Substitutions in a minibinder against a Rhodobacterales twin-arginine translocation pathway signal protein

The target was the twin-arginine translocation pathway signal protein from Rhodobacterales.

Target sequence: MPKDRVCATDTALPVTRRAALTGAAALAASLPPASSVMAGASEDPILPLYREWVQARKDWYALADLPGNEDWDSPETIEAQDREDRAFWALCDLTPCSMEGVAALAHVLWVLDGPSVVPTHPEYADQCAWPENRLLAAIWRAGSGQTGLPGAA

Starting binder sequence: MDDEEEEEEREEEEEGIRKRFEKLREMIEELREDLENNDIRDAERRIRNIRIRLKRVEELIYRNGLTPFFDEYEEIYREAEELKAEVREKRR

Structure prediction before any mutation:
């Protein structure tokens, strides 16, 4: 029987089946999203899914250049795509409860709908300066505490 | 690296790009089928997969100085963007 846990976060999570175990109980109190006020429970359920999403994309990029994988059809490539897709849709179903979670969603959206060219493209800087991208990058910086721009990959 | 070895390496890079373009065009046709069948969730997944692959090809073109392929890249990119707009319109 499949165990689909979308939002659980602890150090003992099973590696072979990824599902979050969020008690979907959102904080009913109007606490600011800038804190992890789900005290004593768990990390923001966004964050383990975001890390899975990042890892799946990283795995895909590592496979993309391999000789003989020019079709991007190897079983490992398809598996990485499946992990990215599952994490992506799971993230769409959650509301972050931390500023790190807000920054994670901002990064996902940057990759999905931010600059349409890669960082080495001469137009990249101009596209990063478009108002919608400047707003999204500002949200990411505020949530992550970092400077600069979200990663394009 | 002598001239013959350099030309062979470039031919392999160019052939790799052509295989990637062929796959991208195939994915675009599958996306059209998704839209014809109103399989919007499948279409949204395919758009994300096309986008990551397009960005990878763009990076390879620039990294390896393969600028003659840029016009074909732009054609595929524009077609994918048009279909992305259709996906978003049908979502509503």
């Amino acid at each position: 029987m499949p165990k689909d846990r979308v939002c659980a976060t602890d150090t003992a999570l099973p590696v072979t089946r990824r599902a979050a175990l969020t008690g979907a109980a959102a904080l009913a109190a109007s606490l600011p999203p800038a804190s992890s006020v789900m005290a004593g429970a768990s990390e923001d359920p966004i964050l383990p899914l975001y890390r899975e999403w990042v890892q799946a994309r990283k795995d895909w990029y590592a496979l993309a250049d391999l000789p003989g994988n020019e079709d991007w059809d190897s079983p490992e490539t398809i598996e990485a795509q499946d992990r990215e897709d599952r994490a992506f849709w799971a993230l769409c179903d959650l509301t972050p409860c931390s500023m790190e979670g807000v920054a994670a969603l901002a990064h996902v959206l940057w990759v999905l709908d931010g600059p349409s060219v890669v960082p080495t493209h001469p137009e990249y800087a101009d596209q990063c300066a478009w108002p919608e991208n400047r707003l999204l990058a500002a949200i990411w910086r505020a949530g992550s505490g970092q400077t600069g721009l979200p990663g394009a990959a | 690296m002598d001239d013959e070895e350099e030309e062979e390496e470039r031919e392999e890079e160019e052939e790799g790009i052509r295989k990637r373009f062929e796959k991208l065009r195939e994915m675009i046709e599958e996306l059209r089928e998704d839209l014809e069948n109103n399989d919007i969730r499948d279409a949204e997944r395919r758009i994300r997969n096309i986008r990551i692959r397009l960005k990878r090809v763009e990076e390879l073109i620039y990294r390896n100085g393969l600028t003659p392929f840029f016009d074909e890249y732009e054609e595929i990119y524009r077609e994918a963007e048009e279909l992305k707009a259709e996906v978003r319109e049908k979502r509503r």

All structures and effects on binding were computed rather than measured, and reflect how a predictive model judged each interface.

The first mutant carried Arg53Lys in binder helix 2, where the arginine lay against target Trp60 and Trp72 and hydrogen-bonded to Gln81. Computed binding went up, and this mutant became the current lead. Lysine kept the same partners, while binder Asn49, Glu59 and Leu60 picked up contacts with target Gln81, Thr120 and Asp65, respectively. The slimmer cation may have let the helix settle more favorably.

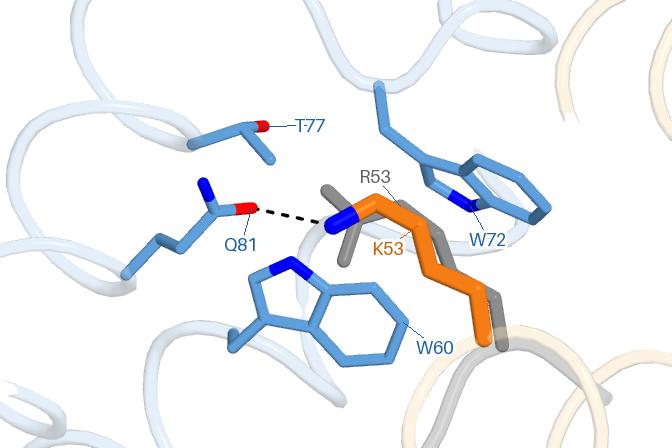
Arg53Lys is shown with the old side chain in gray, the new one in orange, and target Trp60, Trp72 and Gln81 in blue. These views use one predicted model apiece and draw its polar contacts as dashes; the text follows the consensus of the predictions, so the two can differ.

Ile52Tyr replaced a helix 2 residue that touched target Trp60. It was predicted to stabilize the complex and was carried forward with Lys53. The tyrosine reached target Arg57, Glu84 and Val111 and hydrogen-bonded to Glu84. A long aromatic side chain with a polar tip probably suited this partly charged, partly nonpolar site.

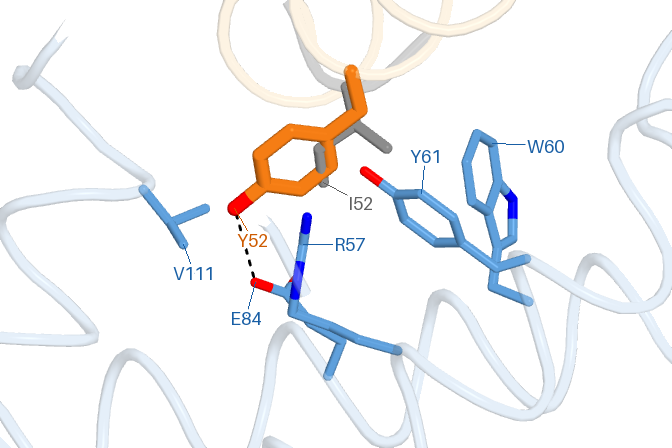
Ile52Tyr is shown with target Arg57, Trp60, Glu84 and Val111.

Lys19Tyr + Leu24Trp + Arg41Trp + Lys53Met altered helices 1 and 2. The first three original residues touched target Glu70, Trp72 and Trp89, respectively, and binder Lys53 met target Trp60, Trp72 and Gln81. Computed binding fell sharply. The mutant could not be placed reliably on the target, so no contacts were available to explain the loss.

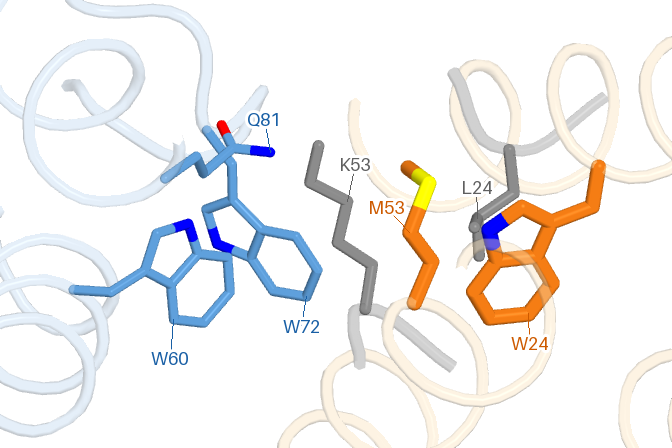
Lys53Met and Leu24Trp are shown with target Trp60, Trp72 and Gln81.

Arg41Phe exchanged the helix 2 arginine that rested on target Trp89. Computed binding was essentially unchanged, and the current lead was kept. Phenylalanine found no lasting partner, while binder Arg45 took up contact with target Trp89 and lost its salt bridge to Asp82. The original contact appeared replaceable.

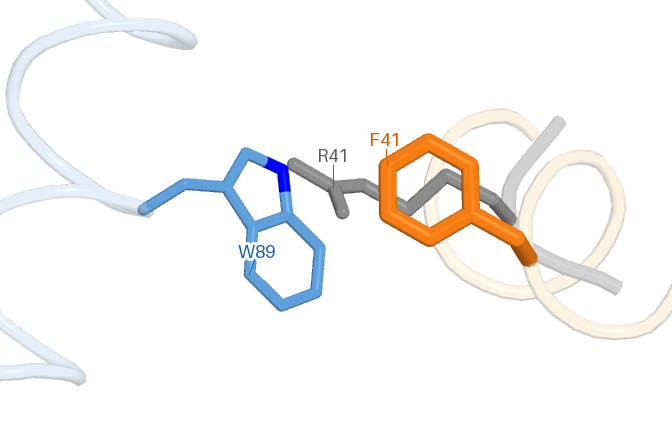
Arg41Phe is shown with target Trp89.

Lys23Arg changed a helix 1 residue lying against target Asp71 and Trp72. The predicted effect was neutral, and the substitution was not adopted. Arginine made the same contacts, suggesting that either long cation fitted beside this loop.

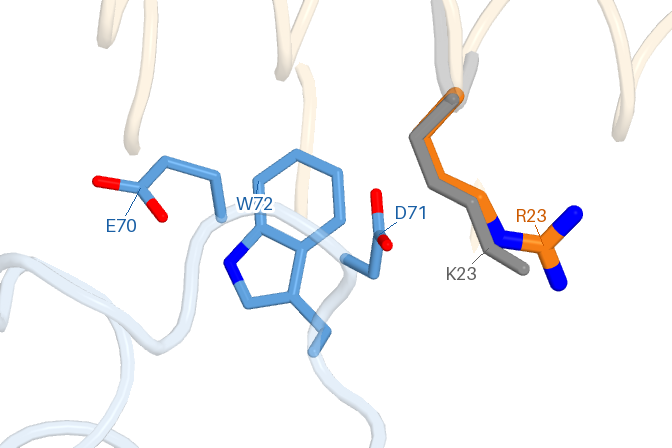
Lys23Arg is shown with target Glu70, Asp71 and Trp72.

Glu58Gln neutralized a helix 2 residue that contacted target Val117, Val118 and His121 and hydrogen-bonded to the Val118 backbone. Computed binding held steady, and Glu58 stayed. Glutamine reproduced these interactions, so the negative charge seemed unnecessary.

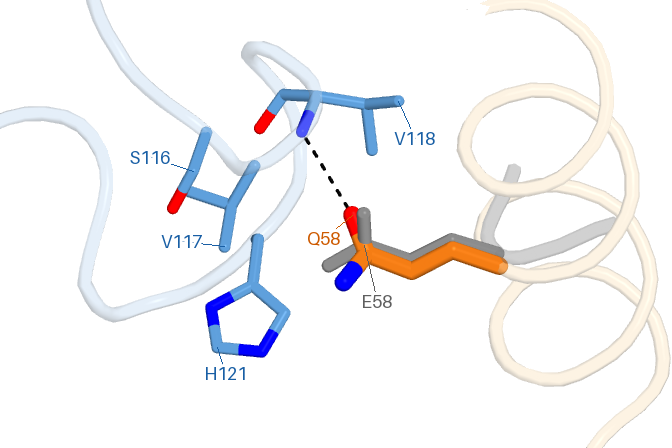
Glu58Gln is shown with target Val117, Val118 and His121.

Lys19Phe + Arg41Ser + Glu44Tyr + Glu59Asp replaced residues of helices 1 and 2. Binder Lys19 had touched target Glu70, binder Arg41 and Glu44 had met target Trp89, and binder Glu59 had hydrogen-bonded to target Thr120. The combination was predicted to destabilize the complex strongly. The new aromatic residues kept their predecessors' partners, but Ser41 disengaged and the shorter Asp59 only grazed target Val118. Binder Arg20 also lost its hydrogen bonds to the backbone of target Asp65 and Leu66. Any of these changes could have contributed.

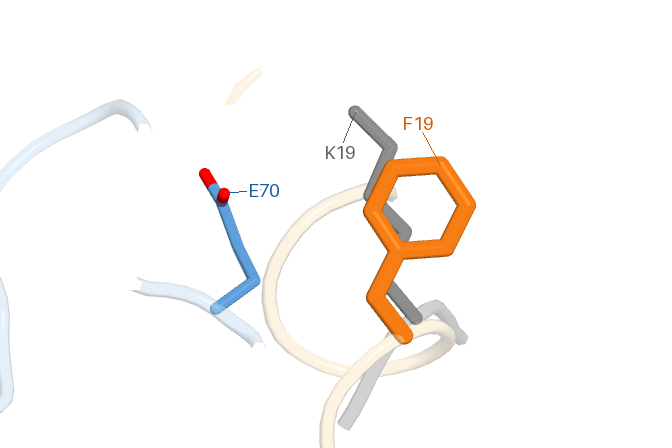
Lys19Phe is shown with target Glu70.

Arg20Lys + Arg48Val + Tyr77Thr + Arg88Tyr spanned all three helices. On the target, the old residues had respectively engaged the backbone from Ala64 to Leu66, the acids Glu84 and Asp85, Ser116, and Asp113, among other contacts. A large drop in computed binding followed. Lys20 shifted to the backbone of target Glu70, Val48 lay against target Phe88, Trp89 and Leu112 without salt bridges, and Thr77 and Tyr88 made no persistent contact. The loss of polar links at several sites was a likely cause.

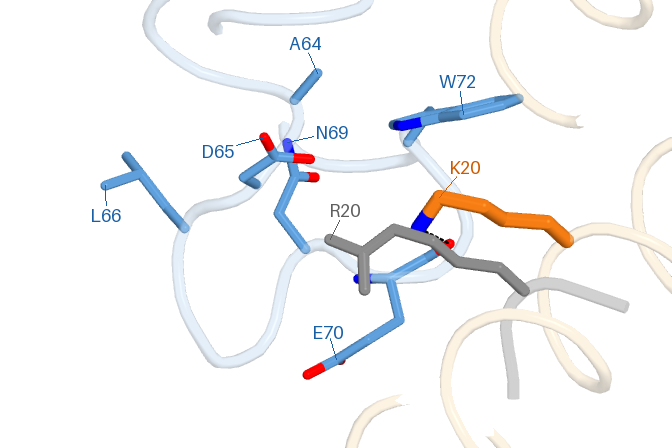
Arg20Lys is shown with target Ala64, Asp65, Leu66, Glu70 and Trp72.

Leu24Lys replaced the helix 1 leucine that sat against target Trp72. Computed binding went down steeply. Lysine only brushed the indole, and binder Lys19 and Arg20 lost contacts with target Glu70 and Asp65, respectively. A nonpolar side chain here probably helped seat helix 1 against the whole loop.

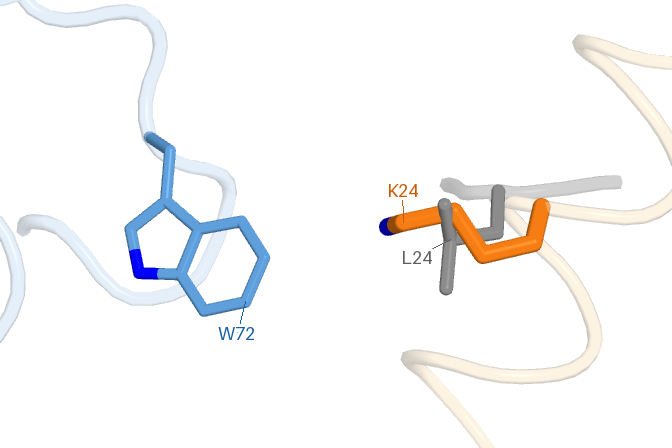
Leu24Lys is shown with target Trp72.

Arg20Glu reversed the charge of a helix 1 residue that hydrogen-bonded to the backbone of target Ala64, Asp65 and Leu66 and touched Glu70 and Trp72. The complex was predicted to be greatly destabilized. Glutamate held no stable contact, and binder Lys23 and Leu24 came away from target Trp72. A carboxylate cannot donate hydrogen bonds to backbone carbonyls, and this acidic loop probably repelled it.

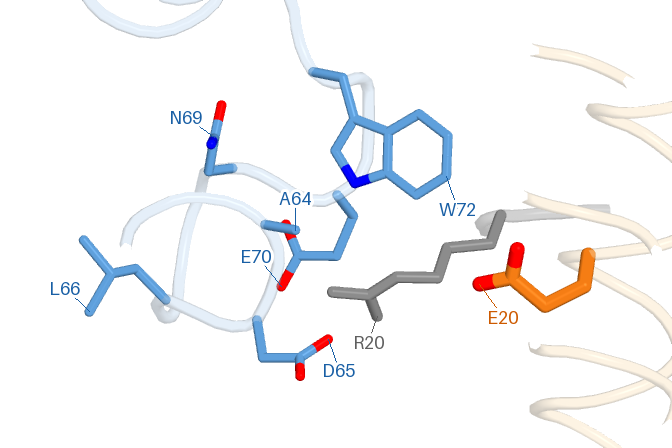
Arg20Glu is shown with target Ala64, Asp65, Leu66, Glu70 and Trp72.

Arg20Glu + Leu24Asn + Lys55Arg + Glu59Phe changed two helix 1 residues that touched target Trp72, along with helix 2 residues that hydrogen-bonded to the target's Pro115 backbone and to Thr120. Computed binding dropped far below that of the current lead. No dependable binding arrangement emerged. Arg20Glu had caused a large loss alone and may have sufficed here, leaving the other effects unknown.

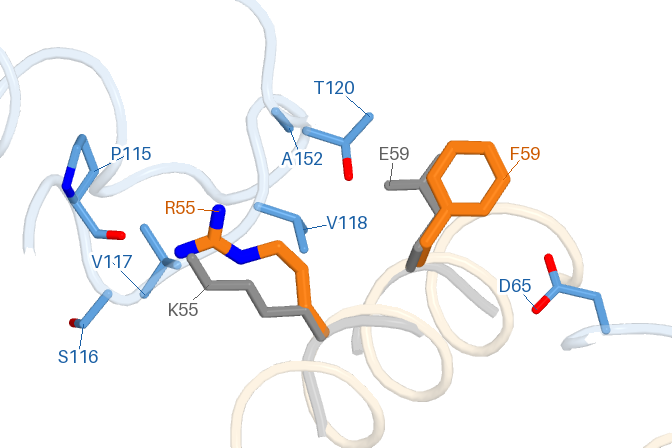
Lys55Arg and Glu59Phe are laid onto the earlier design's pose, with target Pro115, Ser116, Val118 and Thr120.

Asn49Gln + Arg56Phe + Tyr77Arg + Glu81Leu altered helices 2 and 3. Asn49 had touched target Gln81, and Arg56 had met target Trp60 and Tyr61 while pairing with Asp65. Binder Tyr77 had hydrogen-bonded to target Ser116, and binder Glu81 had no regular partner. Computed binding rose, and all four substitutions entered the current lead.

Gln49 added a hydrogen bond to target Glu84, and Phe56 nestled among target Trp60, Tyr61, Ala64, Asp65 and Trp72. Arg77 kept the bond to target Ser116, touched Val117 and formed a salt bridge with Glu123, while binder Leu81 rested on target Ser116. Binder Arg51 gained backbone hydrogen bonds to target Val111 and Gly114, although binder Arg20 lost those to target Asp65 and Leu66. Fuller aromatic packing and the new charge pair were plausible reasons, but no substitution was tested alone.

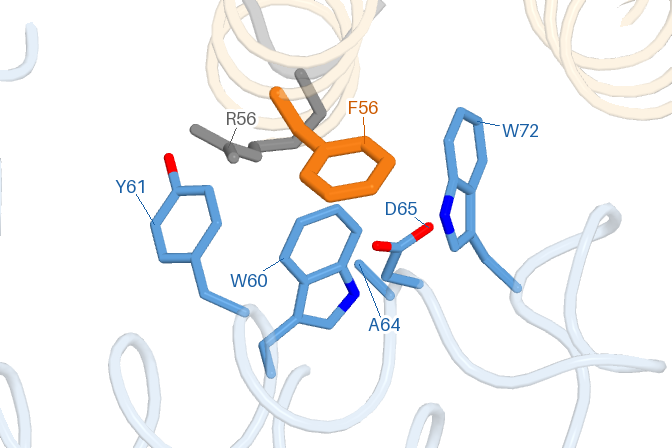
Arg56Phe is shown with target Trp60, Tyr61, Ala64, Asp65 and Trp72.

Arg48Ser shortened a helix 2 residue that formed salt bridges with target Glu84 and Asp85 and lay on Phe88 and Leu112. It was predicted to destabilize the complex. Serine scarcely reached target Leu112, and binder Gln49 and Tyr52 also lost contacts. Arginine probably supplied both the charge and the length that this site favored.

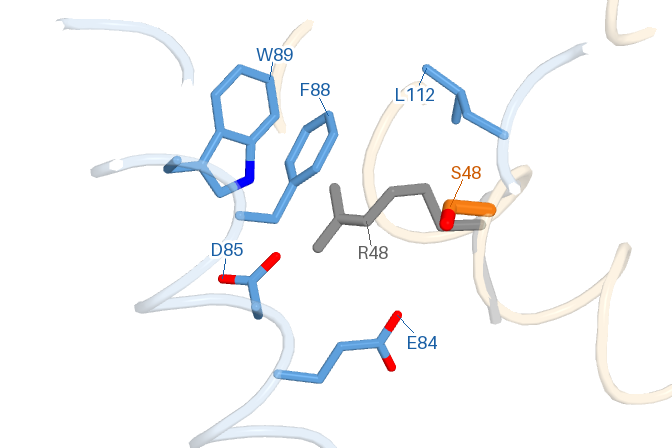
Arg48Ser is shown with target Glu84, Asp85, Phe88 and Leu112.

Glu58Met revisited the helix 2 glutamate beside target Val117, Val118 and His121. Computed binding hardly moved, and the current lead was retained. Methionine touched the same residues without the hydrogen bond to the Val118 backbone. Taken with Glu58Gln, this suggested that neither charge nor hydrogen bonding was essential when the packing was preserved.

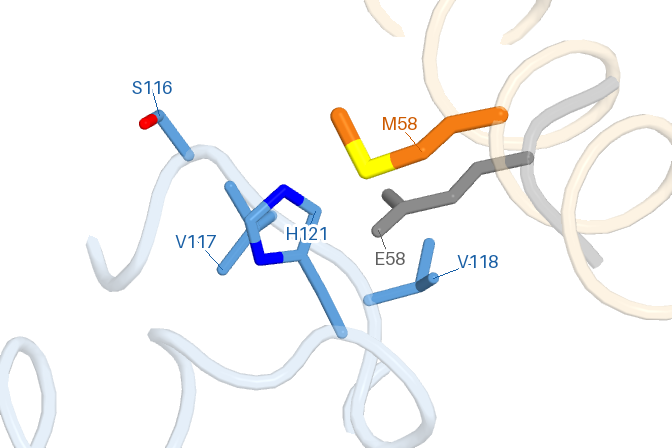
Glu58Met is shown with target Val117, Val118 and His121.

Arg20Trp + Gln49Arg + Phe70Leu + Glu74Ser involved all three helices. Arg20 had bonded to the target's Ala64 backbone and paired with Asp65, binder Gln49 had engaged target Gln81 and Glu84, and binder Phe70 and Glu74 had contacted target His121. Computed binding went down. Trp20 lay on target Asp65 and Trp72 without those polar bonds, and both helix 3 positions let go of the target. These losses apparently outweighed a new salt bridge from binder Arg49 to target Asp82, though their separate costs were unresolved.

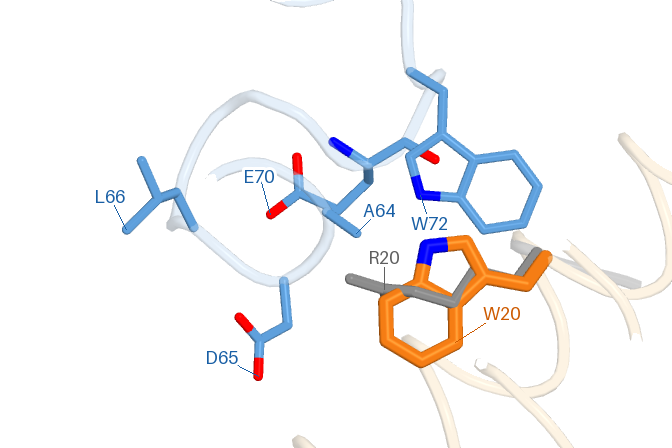
Arg20Trp is shown with target Ala64, Asp65, Glu70 and Trp72.

Lys55Leu replaced a helix 2 lysine that hydrogen-bonded to the backbone of target Pro115 and touched Ser116 and Val118. Predicted stability stayed about the same, and Lys55 was kept. Leucine settled against target Val117 and Val118, so nonpolar contact may have offset the missing bond.

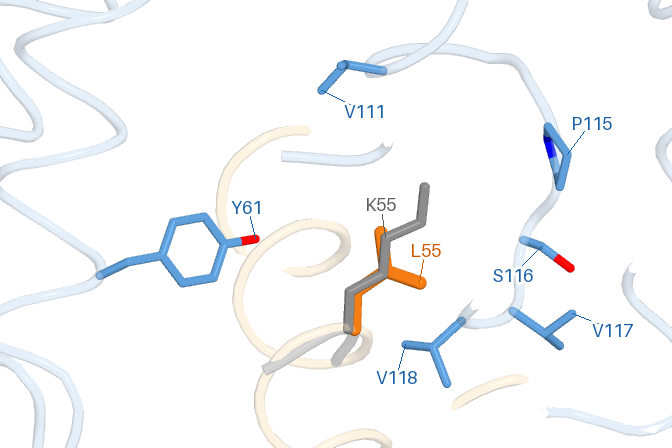
Lys55Leu is shown with target Pro115, Ser116, Val117 and Val118.

Val57Ala trimmed a helix 2 residue that touched target Trp72. There was no appreciable change in computed binding, and the valine remained. Alanine no longer reached the ring, while binder Lys23 gained a salt bridge to target Asp73. Other binder residues around the tryptophan probably made this contact dispensable.

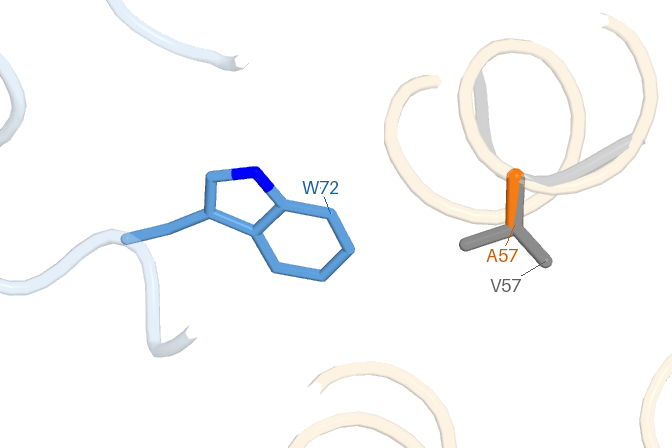
Val57Ala is shown with target Trp72.

Arg45Phe replaced a helix 2 arginine that formed salt bridges with target Asp82 and Asp85. Computed binding remained level, and the substitution was not taken forward. The ring lay against target Gln81 and Asp85. Either the salt bridges contributed little or the new packing compensated for them.

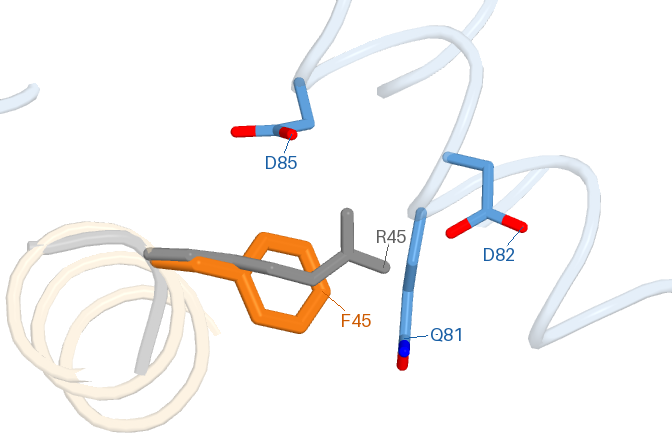
Arg45Phe is shown with target Gln81, Asp82 and Asp85.

The best design overall carried Asn49Gln + Ile52Tyr + Arg53Lys + Arg56Phe + Tyr77Arg + Glu81Leu. Its computed binding was far above that of the starting binder, and its interface was predicted with confidence.

Final binder sequence: MDDEEEEEEREEEEEGIRKRFEKLREMIEELREDLENNDIRDAERRIRQIRYKLKFVEELIYRNGLTPFFDEYEEIRREALELKAEVREKRR

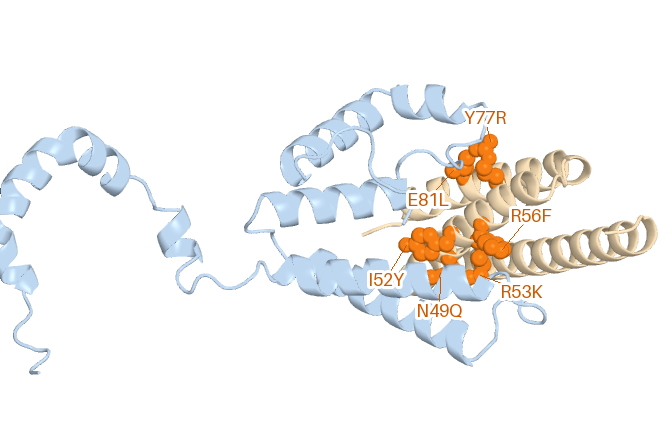
The final complex is shown with the target in pale blue, the binder in pale orange, and side chains that differ from the start as orange spheres.

Overall, the predictions favored a binder that met the target's acidic residues with long cations and covered its aromatic residues with nonpolar surface. On helix 1, this meant arginine at position 20 beside the loop around target Asp65, and leucine at 24 against target Trp72. On helix 2, single substitutions supported arginine at 48 for target Glu84 and Asp85, tyrosine at 52 for target Glu84 and Val111, and lysine over arginine at 53 beside target Trp60 and Trp72. Binder Gln49, Phe56, Arg77 and Leu81 were favored as a group, which placed a ring in the target's aromatic patch and a cation beside its Glu123.

Binder positions 23, 41, 45, 55, 57 and 58 tolerated the single replacements tried, so not every modelled salt bridge or hydrogen bond was needed. The predictions disfavored an acid at 20, lysine at 24 and a short side chain at 48, as well as every combination that removed Arg20.